Side-chain changes in a minibinder against a DUF1934 domain-containing protein

The surface that the binder covered on the DUF1934 domain-containing protein of Lactococcus termiticola consisted of strands and their connecting loops, with aliphatic and aromatic side chains lying alongside charged ones. The binder, 77 residues long, met this surface mainly through its second helix. All structures and binding outcomes described here were predicted by computation, and none was measured.

Target sequence: MLDSKEEELIHNEFDGTFKKLSQGSALNYVNEEGEKVLLKFDESGLSMSRYTAEGALVMRFNRDLETQMKFPGLGPLELLTDQYHLDEARGLLSVHYRLAQKGQAFSSYQLNIHWGEQNV

Starting binder: MKKKLSSQEKGRVYLLALREVFKDKPPPFFEFDPNQPFSRSQVFFLRFIMFPFLDSGNKKAIEAYREAKREVYEELQ

Structure prediction before any mutation:
């Protein structure tokens, strides 16, 4: 369990599929809400896509660049990646990030992903 | 027996959960008009903020989300 700046953590486990790509890696799983999730990542960043009945929602993390998500009729949300650590040999990806609006951060998150094969 | 929630009901779940999560430090996105239905963009906006808490395993946020779902399902009775 990794420390969180906000609260205690609950650990979730999901069955999924890992694939090595020509650039980076991909993970697929189905979350507790029954939604398909696709993670694509490499040394520089992570793209996290959720496929809901209402459409796809994509979050993009980059260790060097701020990213944004736009919502028509609302101001954009800025995604600030504070820490990005990938240890692919151990199957670990740790991302600490904040969401901001108009340059003011209002929320902080720590995403910790561990993948590996179960007993064969 | 649970039924699938509509987009409006999902938006309400997200808003209720986020109000609890941010009760001590409310961000500006709580300026939504309570007398109007949520737009599609508003539902996605709220979800975009809510689900990172779930992905990170934040216990208080997960509890707030589950309680918000319970409240919304009870309103449908």
């Amino acid at each position: 369990m990794l420390d969180s700046k906000e609260e205690e953590l609950i650990h979730n486990e999901f069955d999924g599929t890992f694939k090595k790509l020509s650039q980076g890696s991909a993970l697929n799983y189905v979350n507790e809400e029954g939604e398909k999730v696709l993670l694509k990542f490499d040394e520089s960043g992570l793209s996290m896509s959720r496929y809901t009945a209402e459409g796809a929602l994509v979050m993009r993390f980059n260790r060097d660049l701020e990213t944004q998500m736009k919502f028509p009729g609302l101001g954009p949300l800025e995604l600030l990646t504070d820490q990005y650590h990938l240890d692919e040999a151990r199957g670990l990806l740790s991302v600490h990030y904040r969401l901001a609006q108009k340059g003011q951060a209002f929320s902080s998150y720590q995403l910790n992903i561990h993948w590996g094969e179960q007993n064969v | 027996m649970k039924k699938k929630l509509s987009s409006q009901e999902k938006g309400r779940v997200y808003l209720l959960a986020l109000r609890e999560v941010f009760k001590d430090k409310p961000p500006p996105f709580f300026e939504f008009d309570p007398n109007q239905p949520f737009s599609r963009s508003q539902v996605f906006f709220l979800r975009f903020i809510m689900f990172p808490f779930l992905d990170s395993g934040n216990k208080k946020a997960i509890e707030a989300y589950r309680e918000a779902k319970r409240e919304v399902y009870e309103e449908l009775q």

Each variant was made from the best design so far, termed the incumbent, and compared with it. Changes always refer to binder positions.

(1) The first variant modeled was P28A/F45E, and it appeared to impair binding severely. Binder Phe45, in helix 2, had rested against target Phe71, Leu74 and Leu77. Glutamate hydrogen-bonded to the backbone of target Gly73 and Leu74 but lost Leu77, while loop position 28 made no steady contact in either form. A charge among nonpolar side chains was the likelier cause.

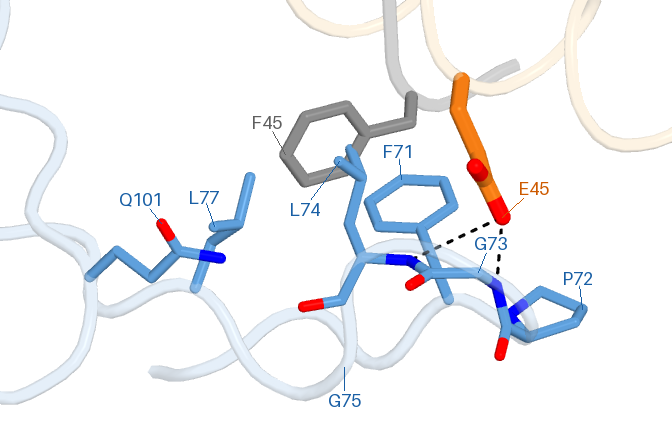
F45E beside target Phe71, Leu74 and Leu77, with the old side chain in gray, the new one in orange and target residues in blue. Here and below, any dashes link polar atoms that lie close in one sampled model; the description keeps to bonds found in a majority of the models.

(2) Carrying F51W/R66N, the binder was predicted to bind less well than the incumbent. Binder Phe51 had lain against target Glu33, whereas the larger tryptophan met target Met48, Arg50 and Met59. In helix 3, Asn66 gave up the arginine's salt bridge to target Glu32. Either change could have been responsible.

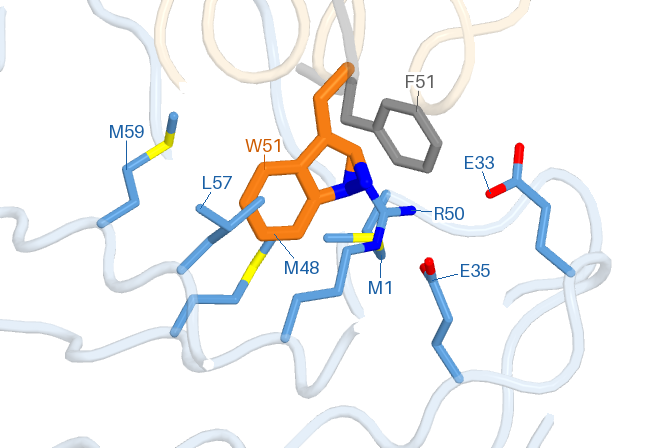
F51W with target Glu33, Met48, Arg50 and Met59.

(3) With F51R, predicted affinity worsened greatly. The variant could not be placed reliably on the target, so its contacts were unknown. Exchanging the ring beside target Glu33 for a cation might have seemed complementary, but target Arg50 was also nearby and may have repelled it.

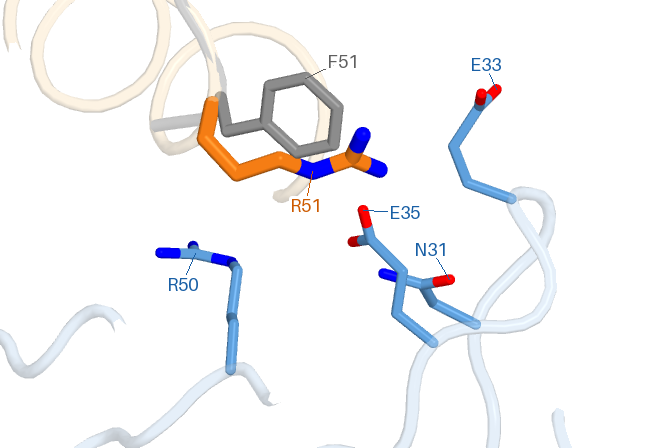
F51R laid onto the earlier design's pose, near target Glu33, Glu35 and Arg50.

(4) When P52V was modeled, it appeared to weaken binding sharply. Binder Pro52 had fitted against target Met59, Tyr97 and Tyr109. Valine lost Tyr109, and binder Lys10 and Arg40 lost their polar bonds to target Glu54. A side chain that branches close to the backbone may have fitted poorly here and disturbed the seating of the helix.

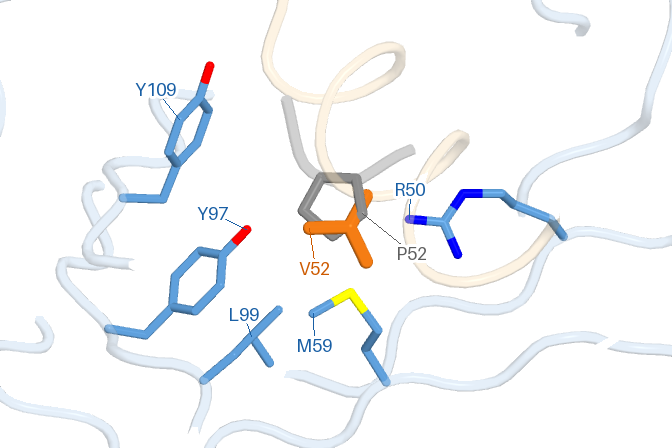
P52V with target Met59, Tyr97 and Tyr109.

(5) Bearing S7N, the binder was essentially unchanged in predicted binding. Ser7, in its first helix, had only grazed target Glu54, and asparagine made fuller contact. The added contact brought no evident benefit, and serine was retained.

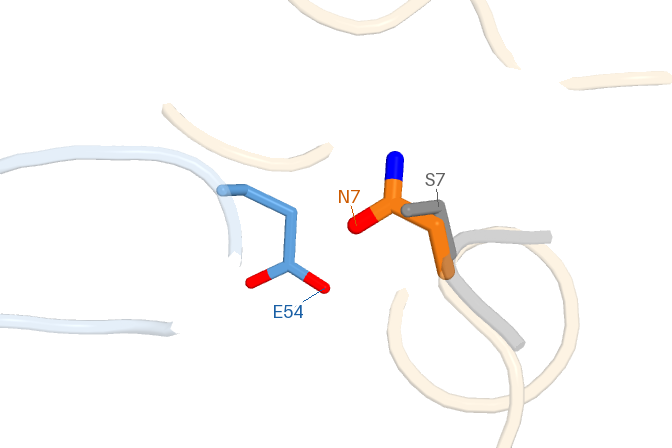
S7N beside target Glu54.

(6) For P52V/K60Y, computed affinity fell steeply. No dependable arrangement of the complex emerged. Binder Lys60 had scarcely reached target Glu7, and valine at 52 had already been damaging alone, so the valine could plausibly account for the loss. The tyrosine's own effect remained unknown.

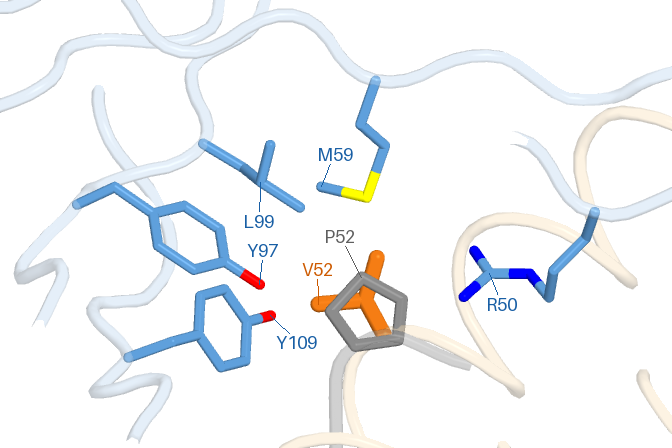
P52V among target Arg50, Met59, Tyr97 and Tyr109.

(7) The modeled pair R47Y/K69H appeared to leave binding about the same. Binder Tyr47 replaced a salt bridge to target Glu35 with a hydrogen bond, kept contact with target Thr52 and Leu57, and added Arg50. Binder His69 lost the lysine's salt bridge to target Glu33. These ion pairs seemed dispensable, although the new contacts may have compensated for them. The starting design remained the incumbent.

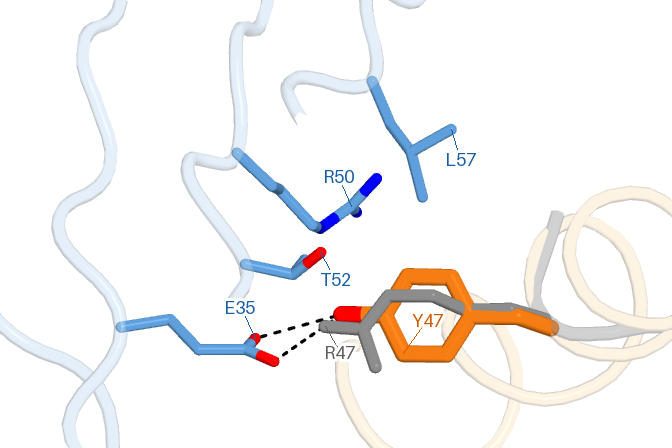
R47Y with target Glu35, Arg50, Thr52 and Leu57.

(8) Carrying F45Y/P52S, the binder was improved in predicted binding and became the incumbent. Its Tyr45 preserved the ring contacts with target Phe71, Leu74 and Leu77 and added a hydrogen bond to Gln101. Its Ser52 stayed against target Tyr109 and hydrogen-bonded to Tyr97, although the backbone of binder Ile49 lost its bond to Tyr109. Each new hydroxyl thus found a partner with little added bulk, but their contributions could not be separated.

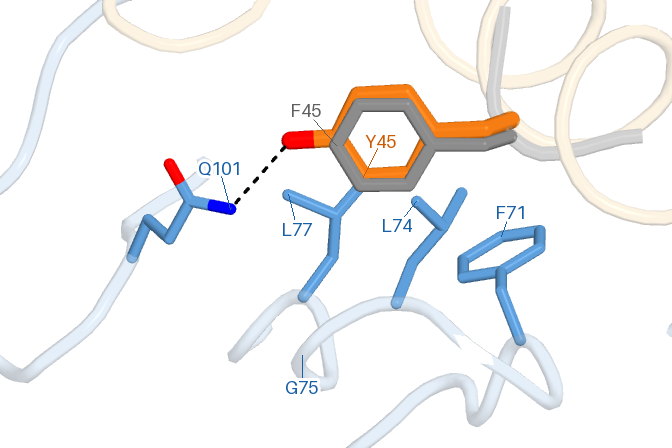
F45Y with target Phe71, Leu74, Leu77 and Gln101.

(9) With F22V/G57S, predicted affinity dropped far below that of the new incumbent. Binder Phe22 had touched target Phe106, which the shorter valine no longer held. Binder Gly57, in a loop, had brushed target Lys5, and serine found no lasting partner. The cost may have come from lost aromatic packing, reduced loop flexibility or both.

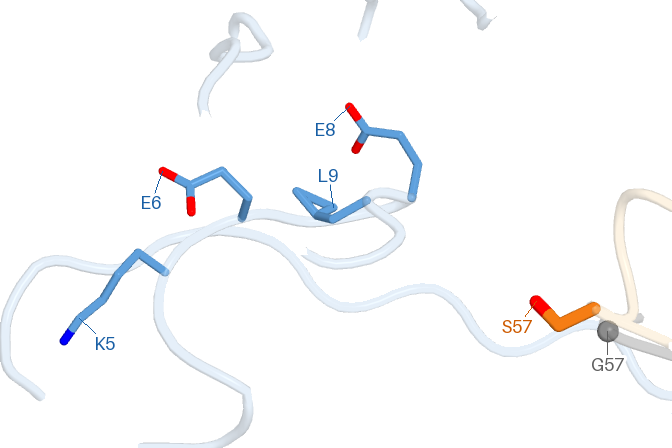
G57S near target Lys5, Glu6, Glu8 and Leu9.

(10) Modeling of I49Q/F51R indicated greatly impaired binding. Binder Gln49 traded isoleucine's nonpolar contacts with target Leu77 and Phe106 for a hydrogen bond to Tyr109. Binder Arg51 formed a salt bridge with target Glu32 but lay close to the like charge of Arg50, and the binder shifted on the surface. This agreed with the repulsion proposed for F51R alone and left the cost of the glutamine uncertain.

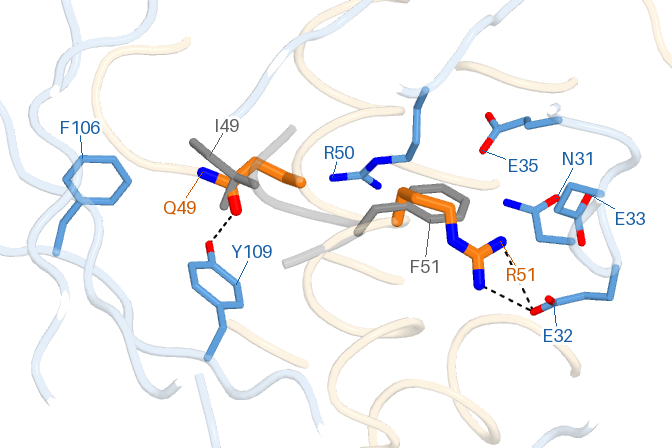
I49Q/F51R with target Glu32, Arg50, Phe106 and Tyr109.

(11) Bearing F53T/S56H, the binder was expected to bind more weakly than the incumbent. Its Thr53 kept contact with target Tyr109 and added a hydrogen bond to it. Its His56 engaged target Tyr109 and the backbone of Gln110, residues that serine had hardly reached. The binder also moved, and the new polar bonds may not have repaid the loss of the aromatic ring.

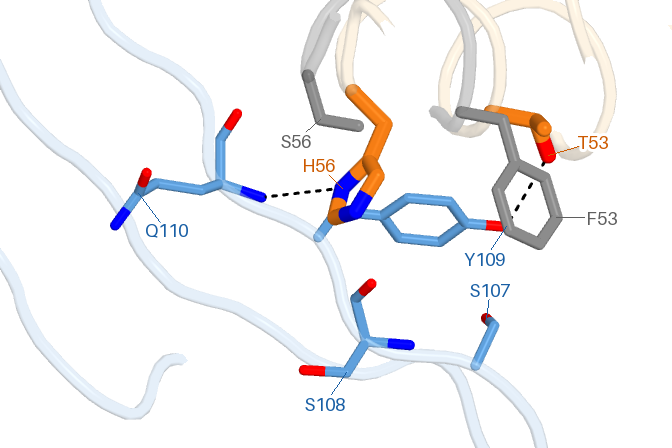
F53T/S56H beside target Tyr109 and Gln110.

(12) For P28Q/S52Y, computed affinity was much worse. The complex had no trustworthy structure from which to read new contacts. Binder Pro28 had only skimmed target Gln101 and Phe106, whereas binder Ser52 had sat directly against target Tyr97 and Tyr109. Crowding by a large ring at 52 was a reasonable inference, consistent with the valine result.

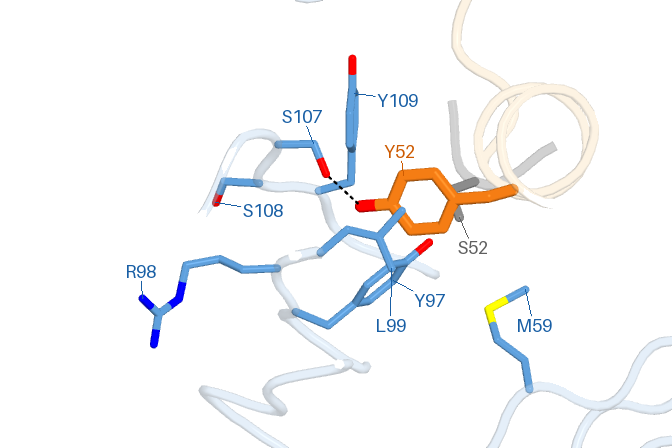
S52Y with target Met59, Tyr97, Leu99 and Tyr109.

(13) When Y45F/F53L was modeled, binding appeared to suffer heavily. No reliable binding geometry was obtained. The changes removed the hydroxyl that had bonded to target Gln101 and the ring that had lain on target Tyr109. Because the starting design had accommodated Phe45, the missing hydroxyl seemed an incomplete explanation.

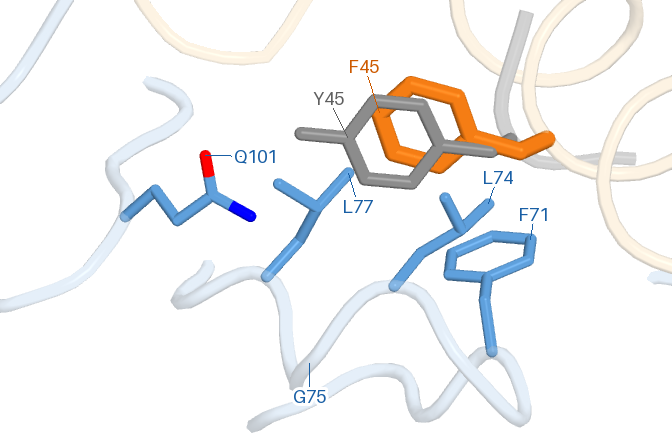
Y45F with target Phe71, Leu74, Leu77 and Gln101.

(14) Carrying F48L, the binder gained in predicted binding and replaced the incumbent. Its Phe48 had contacted target Met59, Met69, Phe71, Leu77 and Leu99. Leucine released Leu77, picked up Leu57 and kept the rest. This isolated change suggested that a smaller aliphatic side chain fitted the hydrophobic patch better than a rigid ring.

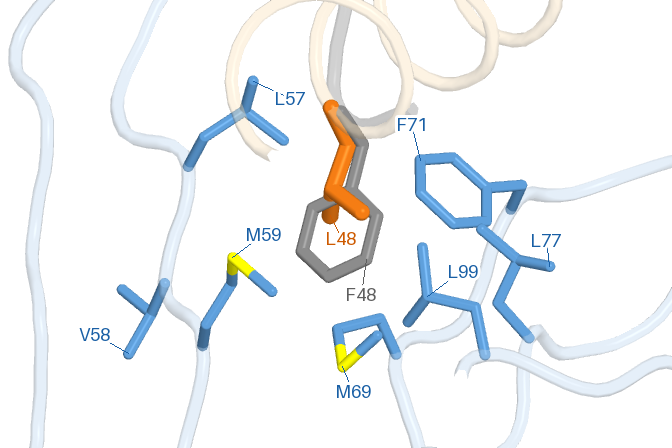
F48L among target Leu57, Met59, Met69, Phe71, Leu77 and Leu99.

(15) With P27L/F53L, predicted affinity worsened. Binder positions 27 and 53 still touched target Phe106 and Tyr109, respectively, so their own contacts did not explain the decline, although binder Phe22 lost its hold on Phe106. Every variant that replaced Phe53 had fared worse, but always alongside a second change.

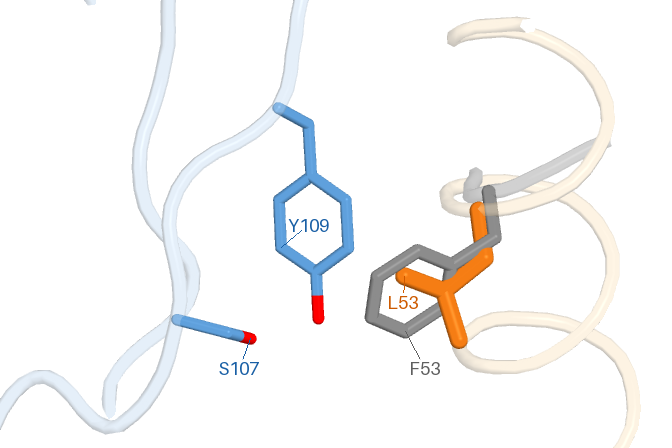
F53L beside target Ser107 and Tyr109.

(16) The modeled pair F44M/R47M appeared to enhance binding and was kept. Binder Met44 retained the phenylalanine's contacts with target Glu54, Gly55 and Phe71 and added Leu57. Binder Met47 surrendered the salt bridge to target Glu35 and lay along Arg50, Thr52 and Leu57. Flexible, uncharged chains may have conformed better to the surface around Leu57, though neither was tested alone.

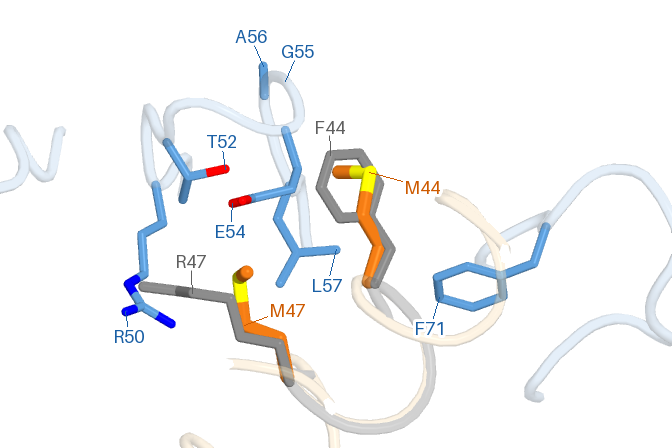
F44M/R47M with target Arg50, Thr52, Glu54, Leu57 and Phe71.

The best design overall carried F44M/F45Y/R47M/F48L/P52S, all in helix 2. It was predicted to bind far better than the starting design, and its interface was modeled with confidence.

Final binder: MKKKLSSQEKGRVYLLALREVFKDKPPPFFEFDPNQPFSRSQVMYLMLIMFSFLDSGNKKAIEAYREAKREVYEELQ

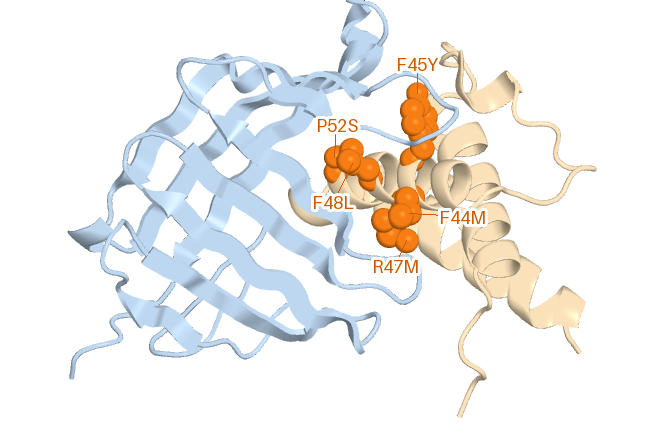
The whole final complex, with the target in pale blue, the binder in pale orange and the side chains that differ from the start as orange spheres.

The predictions favored a binder whose second helix laid a largely nonpolar face across target Leu57, Met59, Phe71 and their neighbors. Leucine was preferred to phenylalanine at binder position 48, and methionines were favored as a pair at 44 and 47. Tyrosine at 45 and a small serine at 52 were also favored together, combining packing with hydrogen bonds to target Gln101 and Tyr97. Around this core, the results supported keeping binder Phe51 and, on the weaker evidence of paired changes, Phe22, Ile49 and Phe53, which covered target Phe106 and Tyr109.

The predictions disfavored arginine at binder position 51, near target Arg50, and valine at 52, and probably also a large ring at 52 or an acid at 45. Variants that gained hydrogen bonds while giving up large nonpolar side chains fared poorly, whereas the salt bridge from position 47 could be spared. Polar groups appeared most useful where they supplemented the hydrophobic packing.